The target is an HTH LytTR-type domain-containing protein from Bacteroidota.

Target sequence: MNIENFCTAEHGYLEFRFQRIKIPISQIIMLQADCNYTHVYLKDGKHYLFARTIKFFEYMLKEYNFERIHKTYMINCSHIRNYDSKSQNLILSDNLKATISRRRKCQLRGQISCLN

Starting minibinder: MESDEARIKRLLREFREAPEGSAAQRKIFKKVARKALRLKREGKDPKKFRKYAAALNQMPGFVIPVEQ

Predicted structure:
């Protein structure tokens, strides 16, 4: 699916037309909003900066098992490893943590209940 | 010495004048992005960071690795 000329999310990769960069979507653990741009965290400490808001990625990654769990966080559900109910944090691959809002917990209720 | 505001205006003009997707555009993007990342990491000059971050948003077709 090509949303803009410069970036596509197809066949399991984010592809950038002008940079010959392919980011394997399966290795993306989470995205974090930061002002007008988005941090993309991958396995093994890999980290990219995109000059797009996180909302842009909600549409692009909708077919790839990602969930917007907070205004600040979007996570790859295949990377959920644990849930800490006291802090309301999801524990992801590589021990990354993301806060889940109470309003968005129902999106993941089945997945959270299976972690115990 | 060129002010941050004047430098950003010049870089954005050069970006818009260069062919879409060109090496020239990519170099300008890298220059602005690396400055913004450094300012964010240091955390000591939020006004200067915001100027470069705003400029970065006007170059949305590119991405930069942060740690490698």
């Amino acid at each position: 699916m090509n949303i803009e000329n410069f970036c596509t999310a197809e066949h399991g990769y984010l592809e950038f037309r002008f940079q010959r960069i392919k980011i394997p979507i399966s290795q993306i653990i989470m995205l974090q909003a930061d002002c007008n741009y988005t941090h993309v965290y991958l396995k093994d400490g890999k980290h990219y900066l995109f000059a797009r808001t996180i909302k842009f990625f909600e549409y692009m990654l909708k077919e790839y098992n990602f969930e917007r769990i907070h205004k600040t966080y979007m996570i790859n559900c295949s990377h959920i490893r644990n849930y800490d109910s006291k802090s309301q944090n999801l524990i992801l691959s590589d021990n990354l943590k993301a806060t889940i809002s109470r309003r968005r917990k129902c999106q993941l209720r089945g997945q959270i209940s299976c972690l115990n | 010495m060129e002010s941050d505001e004047a430098r950003i205006k010049r870089l954005l003009r050069e970006f818009r004048e260069a062919p879409e997707g060109s090496a020239a555009q990519r170099k300008i993007f890298k220059k602005v992005a690396r400055k913004a990342l450094r300012l964010k990491r240091e955390g000591k000059d939020p006004k200067k960071f915001r100027k470069y971050a705003a400029a970065l948003n006007q170059m949305p077709g590119f991405v930069i690795p942060v740690e490698q």

All structures and binding effects here are model predictions, so experiments might show something different.

What does P60A do to a loop of the starting binder? It is predicted to be deleterious. Pro60 rests against the target's Arg52, and with alanine the binder has no reliable modelled placement. The proline's contact or its stiffness may matter, and the starting sequence remains the working design.

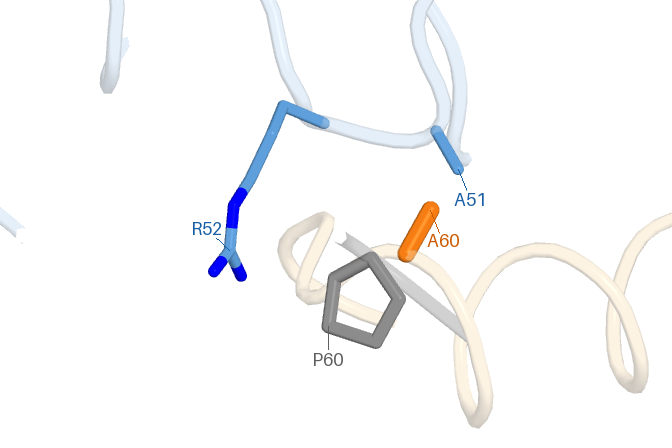
P60A beside target Ala51 and Arg52, with the old side chain gray, the new one orange and target residues blue. Throughout, dashed lines are the polar contacts of just the one model drawn; only those that persist from model to model count as bonds in the text.

How does F49H, in the binder's third helix, fare? This substitution is expected to help, and it joins the working design. Histidine keeps phenylalanine's packing against target Tyr37 and adds a hydrogen bond to it, so a ring with a polar edge seems to suit this spot. Elsewhere, binder Glu20 and Pro60 gain contacts with target Met1 and Ile3, respectively.

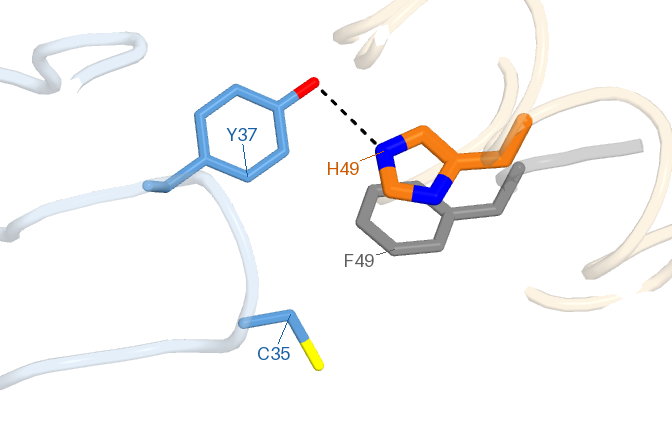
F49H with target Cys35 and Tyr37.

What about V63D, in the binder's strand? It is computed to be unfavorable. Val63 sits among the target's Phe16, Tyr48 and Phe50, while its backbone hydrogen-bonds to Gln19. Aspartate leaves the binding arrangement uncertain, probably because burying a charge among aromatic rings is costly.

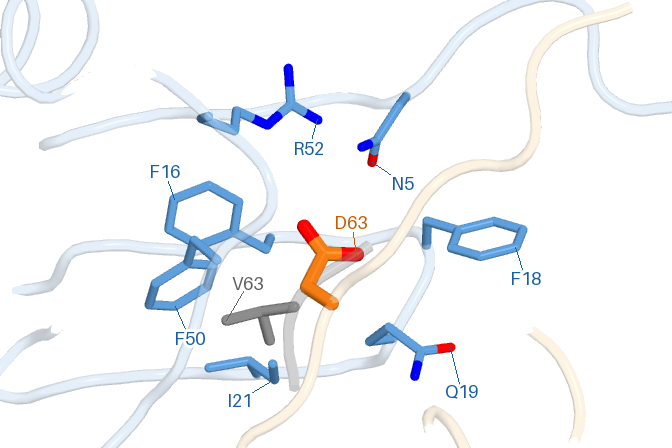
V63D amid target Phe16, Gln19, Ile21 and Phe50.

Further along the strand, what comes of P65M? The prediction is neutral, so proline stays. Either side chain lies against target Tyr48, and the loss of a few contacts elsewhere, including that of binder Val66 with the same tyrosine, carries no clear cost.

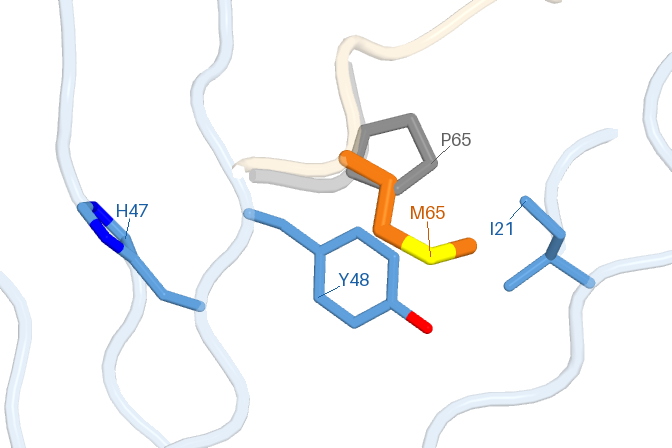
P65M near target Ile21, His47 and Tyr48.

How does the second helix respond to F29D? The change is expected to hurt. Binder Phe29 only grazes target Gln19, yet the aspartate variant cannot be placed with confidence. So faint a contact explains little, though the ring may support the binder's own fold.

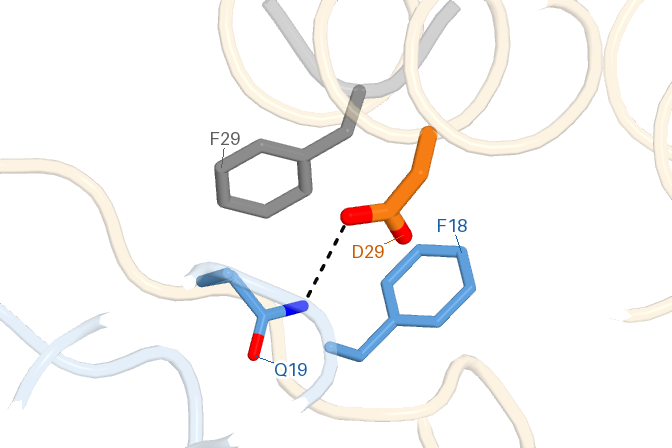
F29D with target Phe18 and Gln19.

What follows from N57M, in the third helix? It is predicted to be neutral and is not kept. Asparagine's hydrogen bond to the backbone of target Ala51 gives way to methionine packing against that residue, while the binder's backbone bond to target Arg52 persists. The trade appears roughly even.

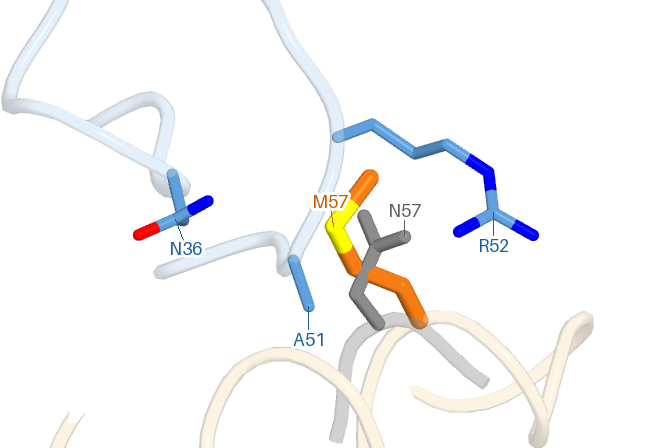
N57M beside target Asn36, Ala51 and Arg52.

And G21L, in the loop before the second helix? This is computed to be strongly unfavorable. Binder Gly21 just brushes target Phe18, and with leucine no dependable complex emerges. The loop may need a backbone shape that glycine adopts easily, or it may lack room for a side chain.

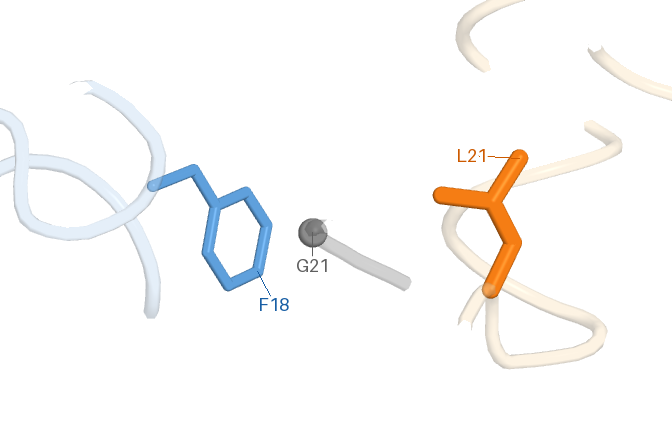
G21L overlaid on the earlier complex, beside target Phe18.

Back in the second helix, what does F29Q do? It is predicted to be highly deleterious. The binder again trades a glancing contact with target Gln19 for an uncertain placement. Since glutamine is uncharged, losing the hydrophobic ring is a likelier explanation for both substitutions than charge alone.

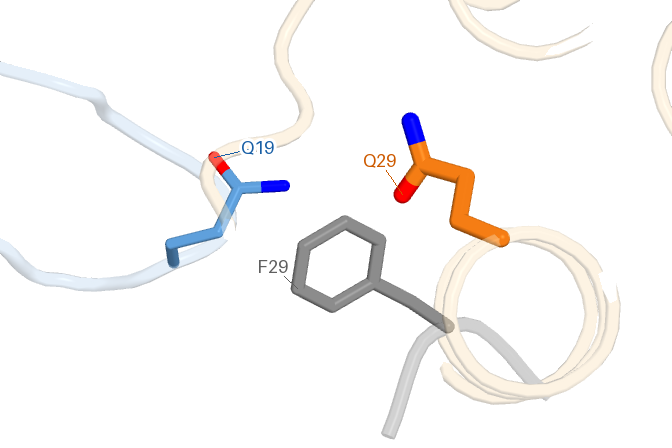
F29Q next to target Gln19.

What happens when loop and strand change together in P60N/P65E? The pair is expected to help greatly, and both enter the working design. Binder Asn60 lies against target Arg52, where proline had been touching Met1 and Ile3, and Glu65 preserves the contact with target Tyr48. The binder's second helix also engages further, with Phe29, Leu37 and Lys40 meeting target Ala51, Leu49 and Asp34, respectively. Removing two rigid prolines may let the binder settle more closely, but neither substitution can be credited alone.

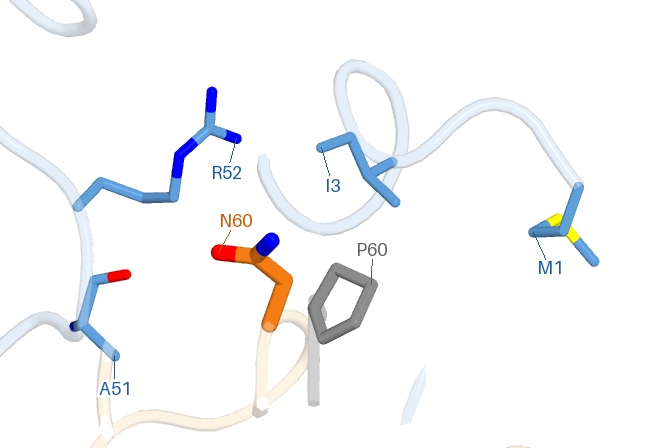
P60N with target Met1, Ile3, Ala51 and Arg52.

Where does A53S/F62S lead? It is computed to be very unfavorable, with no trustworthy bound arrangement. Binder Ala53, in the third helix, had nestled against target Cys35 and Tyr37, and the loop residue Phe62 against target Phe18 and Gln19. Serines plausibly weaken these nonpolar contacts, although this round cannot apportion the loss.

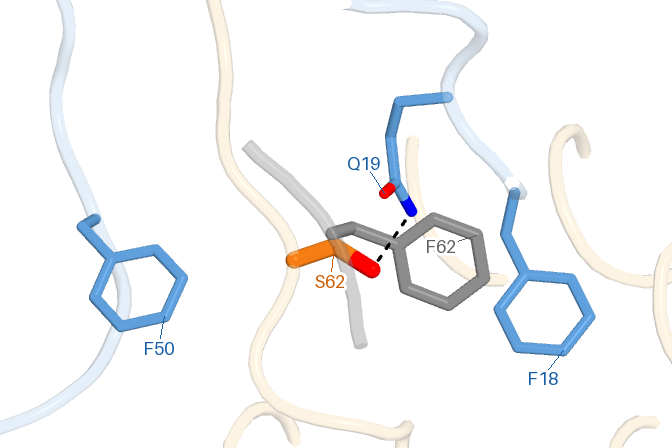
F62S near target Phe18, Gln19 and Phe50.

How about L56W/N60D, in the third helix and the loop after it? Together they are expected to hurt badly. Tryptophan extends leucine's contact with target Tyr37 to Leu49 and Ala51, while aspartate turns packing against target Arg52 into a salt bridge and reaches Phe6. However, binder Phe29, Lys40 and His49 lose their packing against target Ala51, Asp34 and Cys35. Local gains may thus come at the expense of the wider fit.

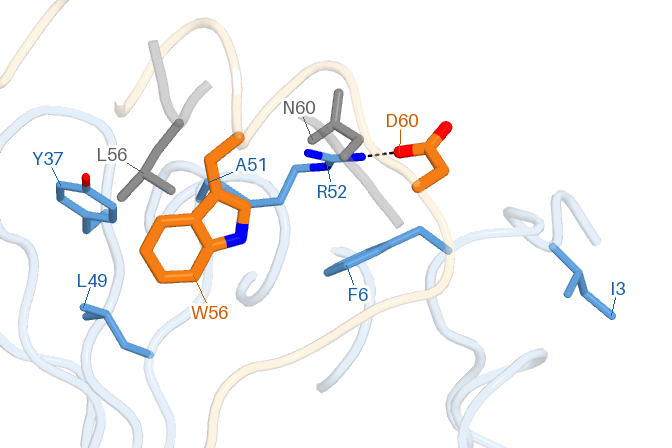
L56W/N60D among target Phe6, Tyr37, Leu49, Ala51 and Arg52.

What is the effect of adding a single methyl group with G21A? It is predicted to be strongly deleterious. Glycine's light touch on target Phe18 disappears and the binder shifts, giving up contacts made by its Glu20, Phe29 and Leu37 and bringing its Arg7 near the like-charged target Arg52. As alanine and leucine both fare poorly, this loop probably depends on glycine itself.

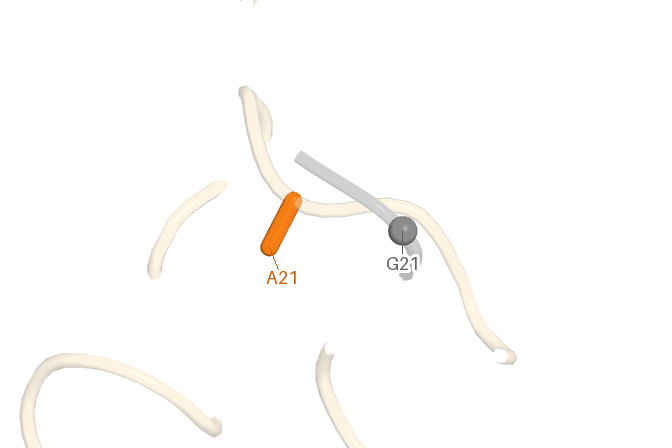
G21A, with the earlier binder superimposed on the new placement and no target residue near enough to draw.

What does A53L bring to the third helix? The computed effect is markedly unfavorable. Leucine retains alanine's contact with target Tyr37 but loses Cys35, and binder His49 stops packing against both. The larger side chain seems to crowd its neighbor away from the target.

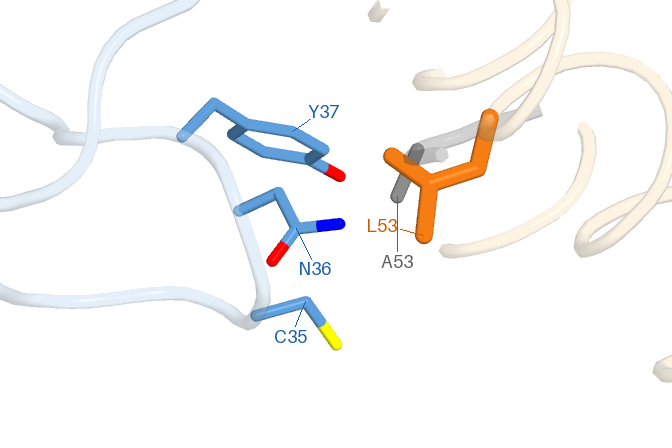
A53L beside target Cys35, Asn36 and Tyr37.

What of E20S, next to the loop glycine? It is predicted to be neutral, and glutamate is retained. Both residues lean on target Phe18, suggesting that this contact needs neither a long side chain nor a negative charge.

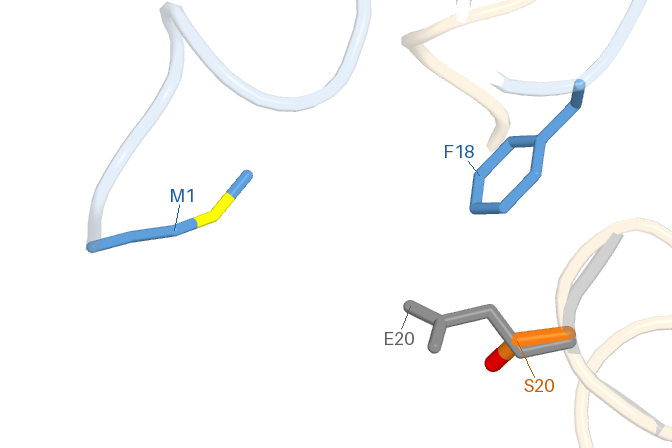
E20S with target Met1 and Phe18.

How does the combination E20K/A53Q compare? It is expected to hurt considerably. Lys20 still touches target Phe18, Gln53 still touches target Cys35 and Tyr37, and binder Gly61 gains a backbone hydrogen bond with target Ala51. Yet binder His49 loses its packing and its hydrogen bond. The resemblance to A53L points to bulk at position 53, though the lysine may contribute.

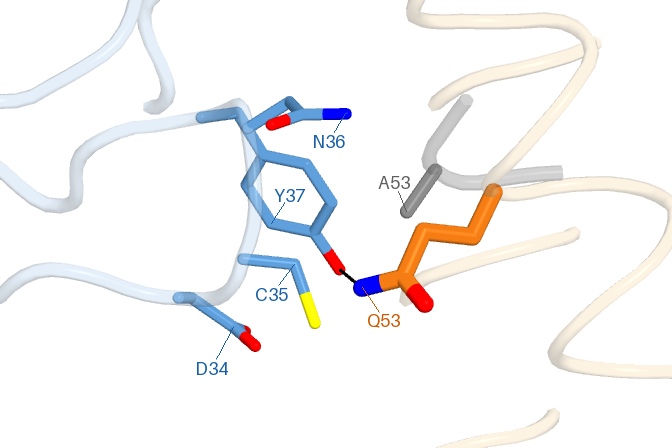
A53Q near target Asp34, Cys35, Asn36 and Tyr37.

What does I64M do in the strand? It is predicted to be beneficial and is carried into the working design. Both residues form a backbone-to-backbone hydrogen bond with target Leu49, so their own contacts do not explain the difference. Binder Phe29 now also touches that leucine, which suggests an indirect gain in packing.

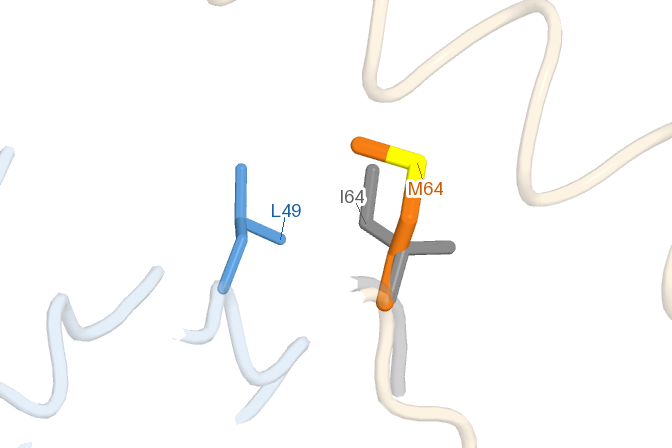
I64M alongside target Leu49.

What results from H49F/V63A, spanning helix and strand? The pair is computed to be highly unfavorable. Phenylalanine keeps the packing against target Cys35 and Tyr37 but forfeits histidine's hydrogen bond. Alanine holds on to target Gln19 and Phe50 but lacks valine's reach to Phe16, Ile21 and Tyr48, and binder Phe29 and Ala33 part from target Leu49. Both substitutions plausibly contribute.

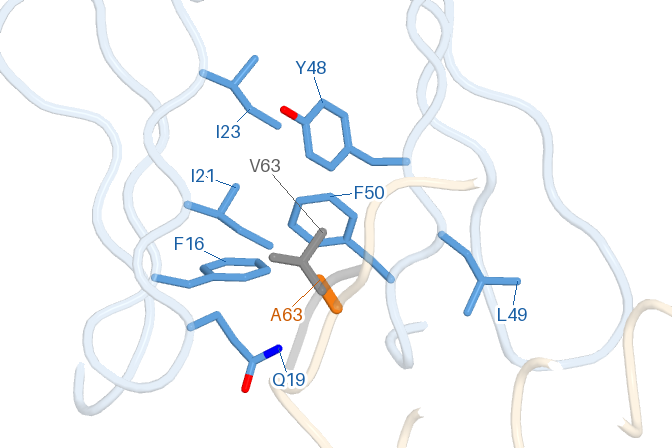
V63A amid target Phe16, Gln19, Ile21, Tyr48 and Phe50.

And what of H49F/V66N? This pair is expected to hurt severely, leaving no convincing placement. Binder Val66, just beyond the strand, had lain against target His47, Tyr48 and Leu49, with a backbone hydrogen bond to His47. Polar asparagine may suit that surface poorly, but its effect cannot be separated from removing the histidine that bonds to target Tyr37.

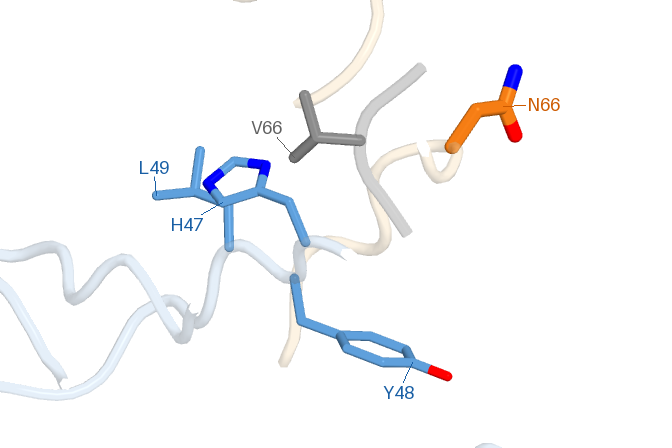
V66N with target His47, Tyr48 and Leu49.

The best design overall carries F49H/P60N/I64M/P65E. It is predicted to be far more favorable than the start, and its interface is modelled with confidence.

Final sequence: MESDEARIKRLLREFREAPEGSAAQRKIFKKVARKALRLKREGKDPKKHRKYAAALNQMNGFVMEVEQ

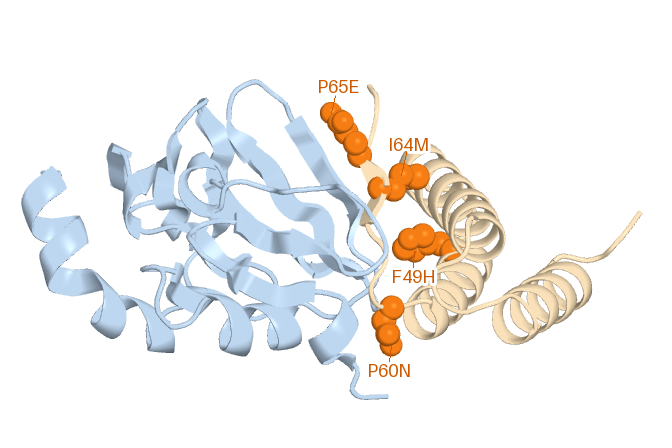
The final complex, with the target pale blue, the binder pale orange and side chains that differ from the start as orange spheres.

What, then, does this target want from a binder? The predictions favor an extended segment whose backbone, at binder positions 62, 64 and 66, pairs with target Ala51, Leu49 and His47. Along it, Val63 fills a hydrophobic patch formed by target Phe16, Ile21, Tyr48 and Phe50, and methionine is preferred to isoleucine at 64. Nonpolar Phe62 and Val66 look worth keeping, as do Asn60 and Glu65, although that evidence comes from paired substitutions.

On the binder's helices, the predictions favor His49 hydrogen-bonding to target Tyr37, a small alanine beside it at 53, and Phe29 against target Leu49 and Ala51, while Lys40 makes a salt bridge with target Asp34. Binder positions 20, 57 and 65 tolerate some variation. The changes to avoid are replacing Gly21, putting a polar residue at 29, adding bulk at 53 and burying a charge at 63.